User: A glutamate sits between an arginine and a threonine on one helix of my target, a GNAT family acetyltransferase from Oscillospiraceae. A 66-residue minibinder is modelled against that helix and the neighbouring strand.

Target: MQIIFYPQQDSSQELREQILALEDRAWPSLRGAPWPQREHRVSLCGKENGLLIAHAAVAAAALSYKGQSYRAFGLCEVVVAPEYRGRGLALALIAAARETMQREGADLCVFTCEPELCGLYTRAGWRQLDRLSVCGGTAPGALHSDSLGLCTLLSLFSPKAVSHQSDFACGELILPLEEGELW

Starting binder: MKKLRLIITESGFFFLYDEEKNTMYPLSFDKEEAEKKLKEEFGIEVKDIEVIETKDGEINLENFKL

Computed backbone of the complex, before any changes:
Amino acid sequence: MQIIFYPQQDSSQELREQILALEDRAWPSLRGAPWPQREHRVSLCGKENGLLIAHAAVAAAALSYKGQSYRAFGLCEVVVAPEYRGRGLALALIAAARETMQREGADLCVFTCEPELCGLYTRAGWRQLDRLSVCGGTAPGALHSDSLGLCTLLSLFSPKAVSHQSDFACGELILPLEEGELW
Amino acid sequence: MKKLRLIITESGFFFLYDEEKNTMYPLSFDKEEAEKKLKEEFGIEVKDIEVIETKDGEINLENFKL
């Protein structure tokens, strides 16, 4: 597998259709919705023999938290085609995403996942934090990760973020997302 | 002109990175397997490639109370 990086503005119609087909298999309840449904920074596209077999999206936003401003990155839409699972491809893809975030100057990465997937992300270098949660904005219907039973994954990359690491021991990170969105 | 670099991530994963194609080729978490793949699949010896180790944000001090 090779992992090719496409900034969102550089995605062709053909690439968008391939990503949509892959995501429709993973999330059938979202079938019929166009891709992309949210703004993101870059797509990581796993290809083998000319086929798109894996995808992840990297998002970024400004985070204000406990008196500091951070360039926060998120990892979204991680998928591997079912017939290619069990080969370590997801682990390679998320390791590449983590590396890209650091190279692009992220202060930190934070996102959420189903509990059964936490071990995958901790192998790639994120920490699971039981007392930290994420909220998808300030609207009344904003999603809260703890209410959804999701695990929170965090990496601190910059010296600024590391110097404030105790701030992340517990709390709620409010991301500037639209209602119904969560990383 | 050689635009290829060996990236060792903070978690210890080895990638071959082609900057011109903006493409990463996964190798391994295991150093010996990564070097073997680099040689066998790409014809590259480790001594002949620029190596980048990612170590940003390194120090998490454990606060053990004595």

How is it placed?

Model: The binder's sheet covers the helix, and its third strand pairs with the target's N-terminal strand. That glutamate, Glu99, meets binder Ile7, Thr9, Met24 and Thr54. Every structure and binding outcome here is computed, not measured.

User: Tighter or looser binding after p.Phe13Tyr in the binder?

Model: Tighter, by prediction, so it enters the working design. On the second strand, either ring lies against target Ala92 and Ala95, whose small side chains leave room for an aromatic. The hydroxyl finds no evident partner, and binder Asn22 and Thr23 lose some contact, so the gain is unexplained.

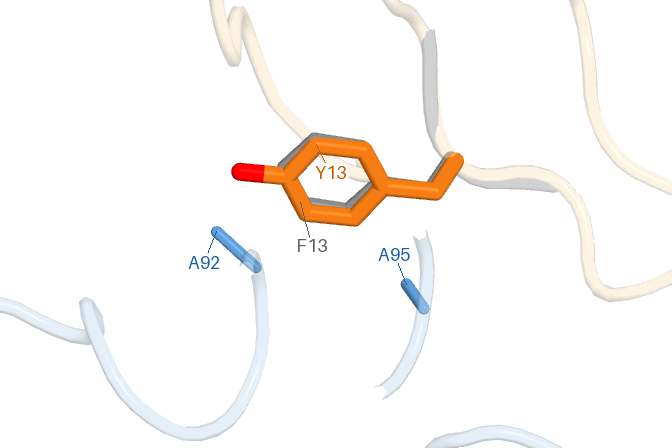
The p.Phe13Tyr mutation beside Ala92 and Ala95, with the old side chain gray, the new one orange and target residues blue. These views use one predicted model apiece and draw its polar contacts as dashes; the text follows the consensus of the predictions, so the two can differ.

User: So if I introduce p.Pro26Phe, does binding go down?

Model: Yes, predicted binding drops sharply. Pro26, on the third strand, nestles against target Met1, Ile3 and Ala92. With phenylalanine there is no reliable docking model, perhaps because the ring is too large for that niche. Proline stays.

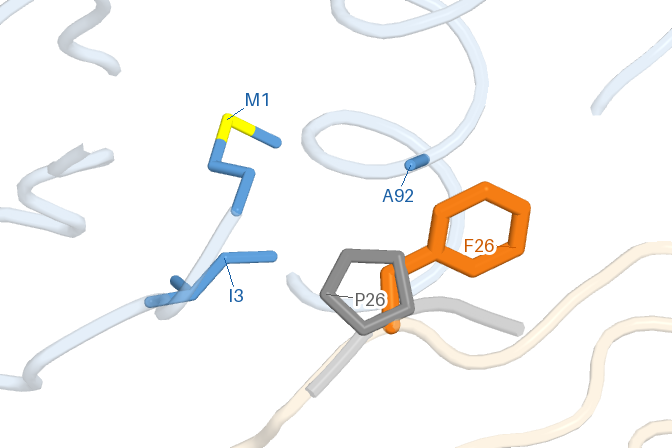
The p.Pro26Phe site with target Met1, Ile3 and Ala92.

User: Comment on whether p.Met24Leu favours or disfavours binding.

Model: It is predicted to do neither. Leucine keeps the backbone hydrogen bond to target Ile3 and the contact with Phe5, but lacks methionine's reach to Ala96 and Glu99. The binder also moves, breaking Gly57's backbone bond to target Phe157. Those contacts seem dispensable here, though the working design keeps Met24.

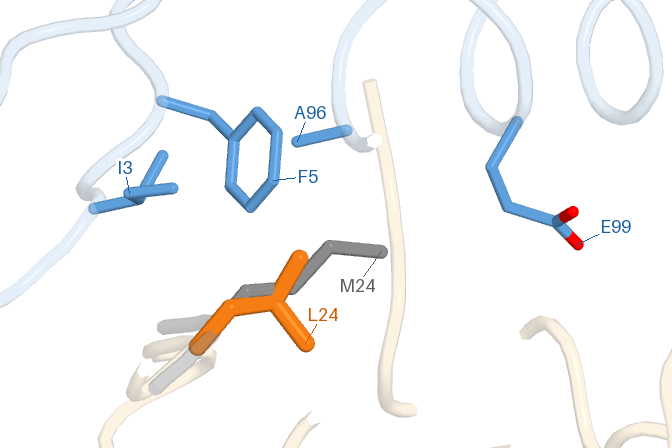
The p.Met24Leu mutation among target Ile3, Phe5, Ala96 and Glu99.

User: Evaluate p.Tyr25Val against the working design.

Model: It probably outperforms it in predicted binding and is carried forward. Tyr25 rests on target Gln2, whereas valine only grazes Met1 and Gln2, and binder Met24 loses touch with target Glu99. Less contact doesn't explain a gain, but β-branched valine suits strands and may steady this one.

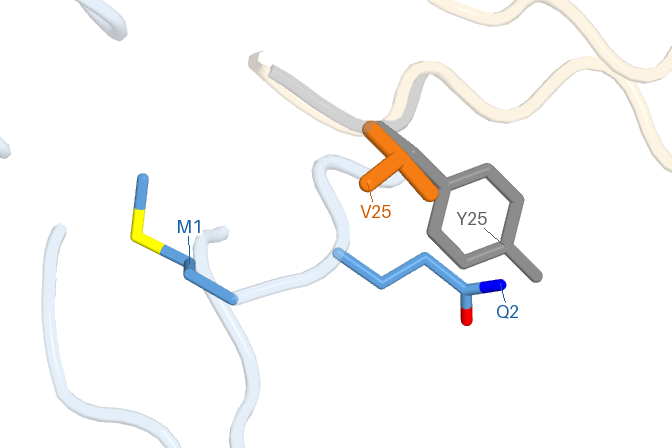
The p.Tyr25Val mutation near target Met1 and Gln2.

User: Tighter or looser after p.Glu10Gln?

Model: Neither, really, in the model. This loop residue trades a salt bridge with target Arg98 for a hydrogen bond to it, while binder Phe64 picks up target Gly105. The charge appears unnecessary, but with no gain the working design is unchanged.

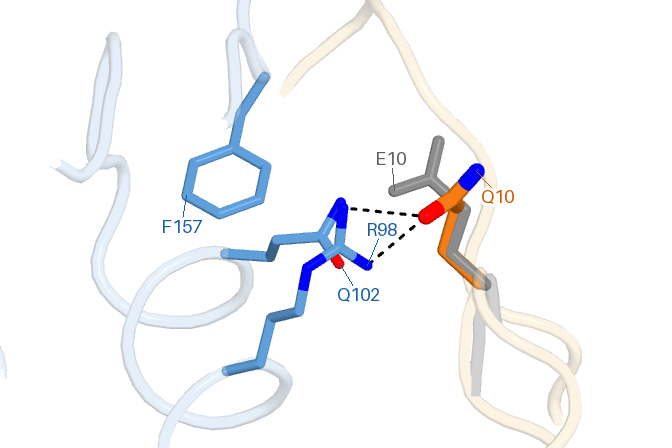
The p.Glu10Gln mutation with target Arg98, Gln102 and Phe157.

User: If I introduce p.Thr23Ser, does binding go down?

Model: Yes, it is expected to drop, so Thr23 stays. Threonine leans on target Gln2; serine keeps that contact, adds a hydrogen bond to it and touches Ile4. The contacts don't account for the loss, though serine's weaker preference for strands might.

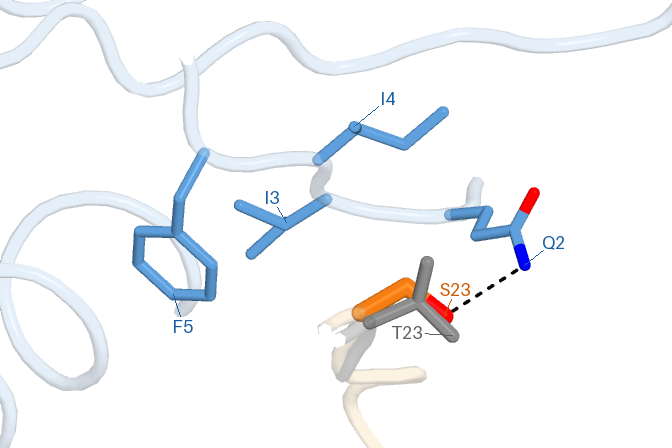
The p.Thr23Ser mutation alongside target Gln2, Ile3, Ile4 and Phe5.

User: Do p.Tyr13Trp and p.Phe29Asp together favour or disfavour binding?

Model: They strongly disfavour predicted binding and are dropped. Tyr13 covers target Ala92 and Ala95, and Phe29, in a loop, meets target Leu91 and Arg123. The variant cannot be placed with confidence. Tryptophan may crowd the helix, or aspartate may put a charge against the leucine; the pair doesn't separate these possibilities.

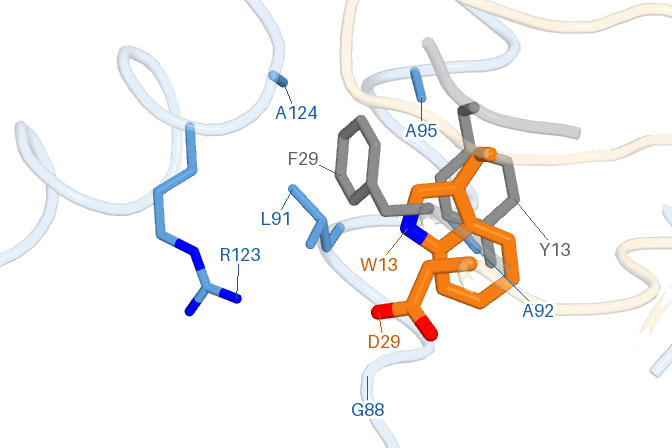
The p.Tyr13Trp and p.Phe29Asp sites with target Leu91, Ala92, Ala95 and Arg123.

User: How does p.Glu10Pro compare with the working design?

Model: It probably underperforms in predicted binding, so it is set aside. The salt bridge to target Arg98 gives way to a faint brush with Arg98 and Gln102. Binder Asp56 takes up the arginine and Met24 and Leu61 gain contacts, while Thr9 leaves target Glu99. Since uncharged glutamine is tolerated, proline's constraint on the loop is a likelier cause than the lost charge.

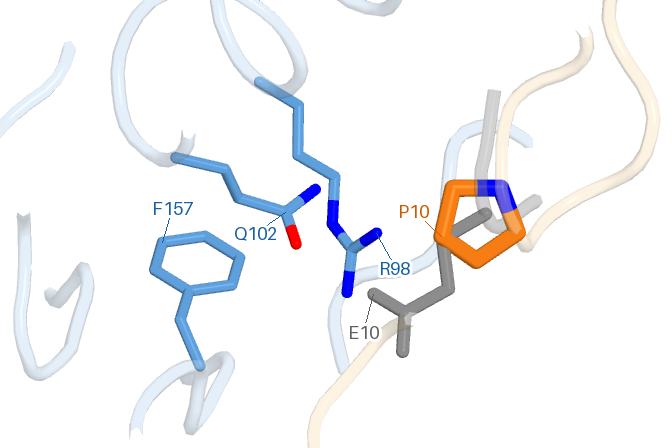
The p.Glu10Pro mutation near target Arg98, Gln102 and Phe157.

User: Tighter or looser with p.Ser11Trp plus p.Leu61Arg?

Model: Much looser, by prediction, and neither is kept. Ser11 hydrogen-bonds to the backbone of target Ala124, while Leu61, in another loop, has no lasting partner on the target. No dependable complex emerges for the variant. Tryptophan could overfill serine's spot, or arginine could be repelled by the target's arginines, but neither mutation is isolated.

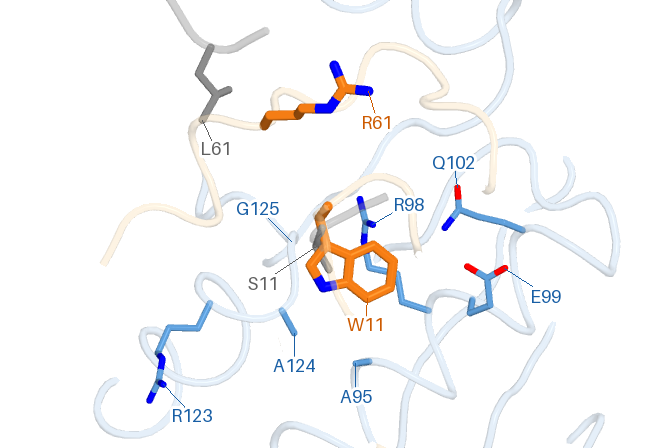
The p.Ser11Trp and p.Leu61Arg variant with target residues including Arg98, Arg123 and Ala124.

User: And with p.Leu61Ala, does binding go down?

Model: No, predicted binding holds steady. Neither leucine nor alanine engages the target consistently, so this side chain seems to contribute little. The working design retains Leu61.

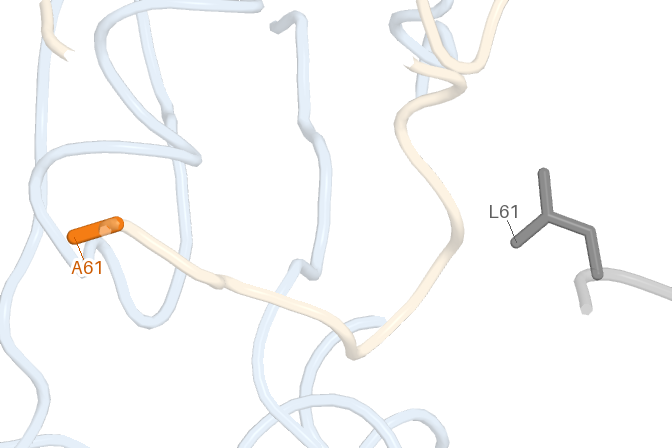
The p.Leu61Ala mutation, with the old binder overlaid on the new pose and no target residue near enough to draw.

User: Comment on p.Gly57Glu combined with p.Phe64Leu.

Model: The pair heavily disfavours binding in the model and is discarded. Loop residue Gly57 skims target Phe157, which glutamate doesn't, and position 64 has no stable contact before or after. The binder repositions, and its Thr23 leaves target Gln2. The loop may need glycine's flexibility, or the fold may need the phenylalanine; the contacts can't say which.

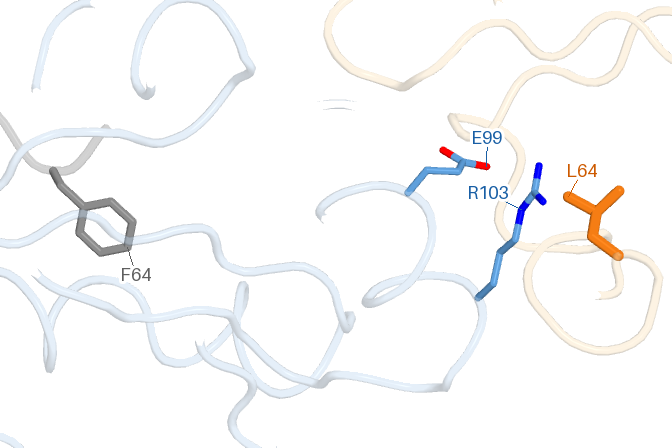
The p.Phe64Leu mutation near target Glu99 and Arg103, with the old binder overlaid on the new pose.

User: Evaluate p.Glu10Gln together with p.Phe29Met.

Model: This variant probably outperforms the working design in predicted binding, and replaces it. Gln10 gives up the salt bridge and only brushes target Arg98 and Gly125. Met29 keeps target Leu91 but lets go of Arg123. Binder Thr9 loses target Glu99, while binder Ser11, Tyr13 and Phe15 settle onto target Ala124, Leu91 and Ala92, respectively. Because p.Glu10Gln alone is neutral, flexible methionine may be what lets the sheet sit closer, though the two could cooperate.

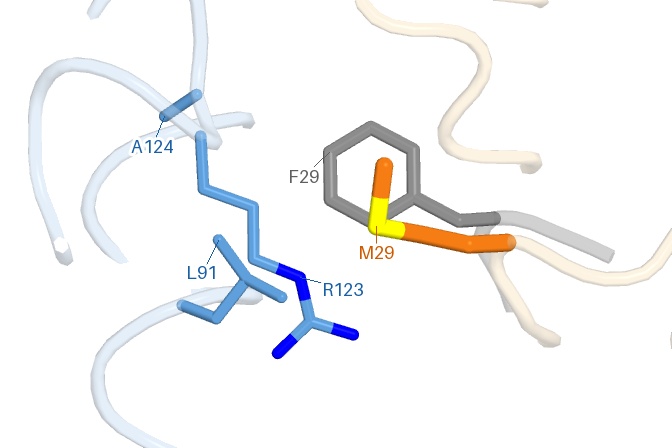
The p.Phe29Met mutation with target Leu91, Arg123 and Ala124.

User: Tighter or looser after p.Gln10Asp with p.Tyr17Glu?

Model: Neither, as computed, so the pair isn't adopted. Asp10 turns a glancing contact into a salt bridge with target Arg98 and a hydrogen bond to Gln102. Glu17, on the second strand, replaces tyrosine's packing against target Arg103 with a salt bridge. Binder Thr9 and Asn22 regain contacts, but Arg5 now lies near the like-charged target Arg103, and Met24 loses target Ala96. These changes may cancel, and exposed salt bridges often add little.

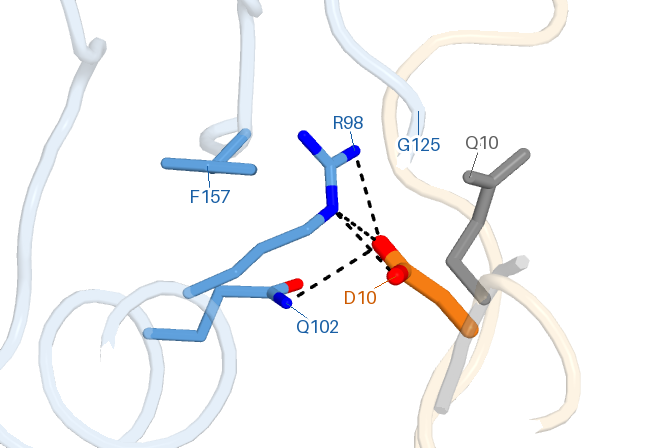
The p.Gln10Asp mutation with target Arg98, Gln102, Gly125 and Phe157.

User: If I introduce p.Met29Val, does binding go down?

Model: Yes, the prediction falls, and Met29 stays. Methionine lies against target Leu91, which the shorter valine scarcely reaches. Binder Gln10 and Val25 gain contacts with target Arg98 and Gln2, apparently without compensating. Hydrophobic reach seems to matter here.

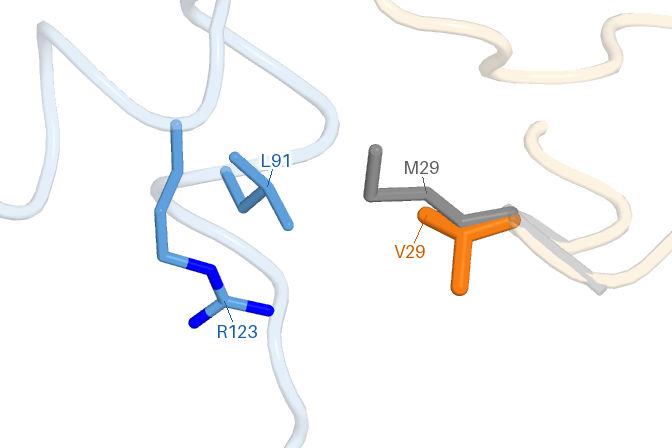
The p.Met29Val mutation beside target Leu91 and Arg123.

User: Does p.Phe15Leu favour or disfavour binding?

Model: It disfavours modelled binding and isn't retained. From the second strand, Phe15 spans target Ala92, Ala95 and Ala96. Leucine touches Ala96 and Glu99 instead, and new contacts from binder Asn22 and Val25 don't make up the difference. A broad ring presumably covers the flat alanine patch better.

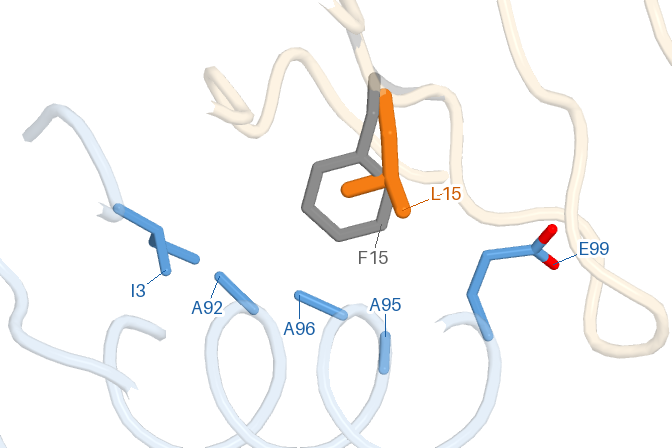
The p.Phe15Leu mutation with target Ile3, Ala92, Ala95, Ala96 and Glu99.

User: Evaluate p.Asn22Phe against the working design.

Model: It probably underperforms in predicted binding, so Asn22 remains. On the third strand, asparagine lightly touches target Ile3, Ile4 and Phe5. Phenylalanine lies against Phe5 and forms a backbone hydrogen bond with it, while binder Thr23 gains target Ile4. These extra contacts leave the loss unexplained.

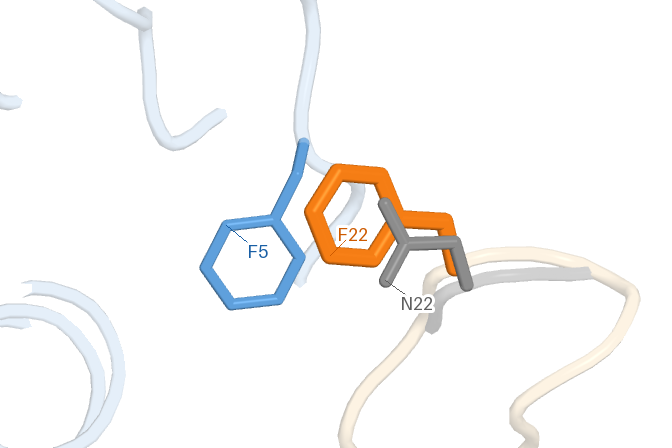
The p.Asn22Phe mutation next to target Phe5.

User: Tighter or looser after p.Pro26Ser?

Model: Looser, the model predicts, so proline is kept. Serine hydrogen-bonds to the backbone of target Met1 but gives up proline's nonpolar contacts with Met1, Ile3 and Ala92, and binder Thr23 loses target Gln2. With phenylalanine also unfavourable, this niche seems to suit a compact, rigid, nonpolar residue.

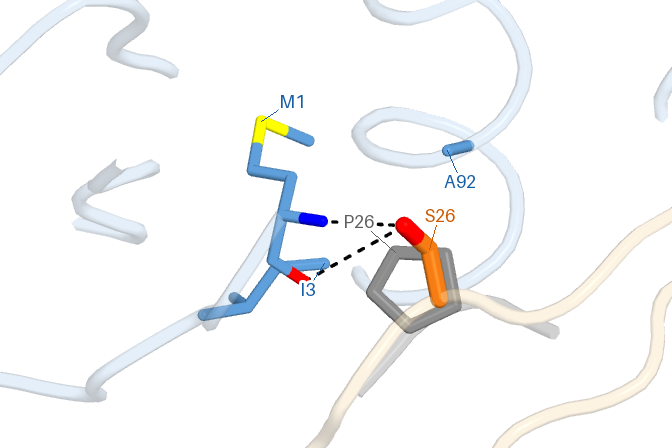
The p.Pro26Ser mutation with target Met1, Ile3 and Ala92.

User: Which design comes out best overall?

Model: The one carrying p.Glu10Gln, p.Phe13Tyr, p.Tyr25Val and p.Phe29Met. Its predicted binding is far better than the starting binder's, and its interface is modelled with confidence.

Final binder: MKKLRLIITQSGYFFLYDEEKNTMVPLSMDKEEAEKKLKEEFGIEVKDIEVIETKDGEINLENFKL

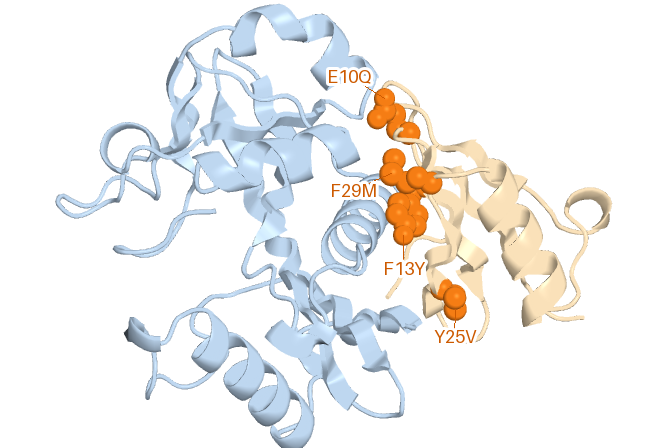
The final complex, with the target pale blue, the binder pale orange and side chains that differ from the start as orange spheres.

User: What does this target want from a binder?

Model: The predictions favour nonpolar cover over the target's helix at Leu91, Ala92, Ala95 and Ala96. That means aromatic rings at binder positions 13 and 15, with tyrosine preferred at 13, and a long, flexible side chain such as methionine at 29.

Along the target's N-terminal strand, they favour Pro26 in the niche by Met1 and Ile3, β-branched Thr23 and Val25, and methionine or leucine at 24, whose backbone pairs with target Ile3. At the edge, binder Ile7 and Thr54 meet target Glu99, and binder Asp56 pairs with target Arg98, though none of these is varied.

Extra salt bridges to the target's arginines bring no predicted gain in the variant that adds them, and added hydrogen bonds don't guarantee one. The predictions argue against proline at binder position 10, leucine at 15, phenylalanine at 22, serine at 23, phenylalanine or serine at 26, and valine at 29. They also strongly disfavour Trp13 with Asp29, Trp11 with Arg61, and Glu57 with Leu64, each judged only as a pair.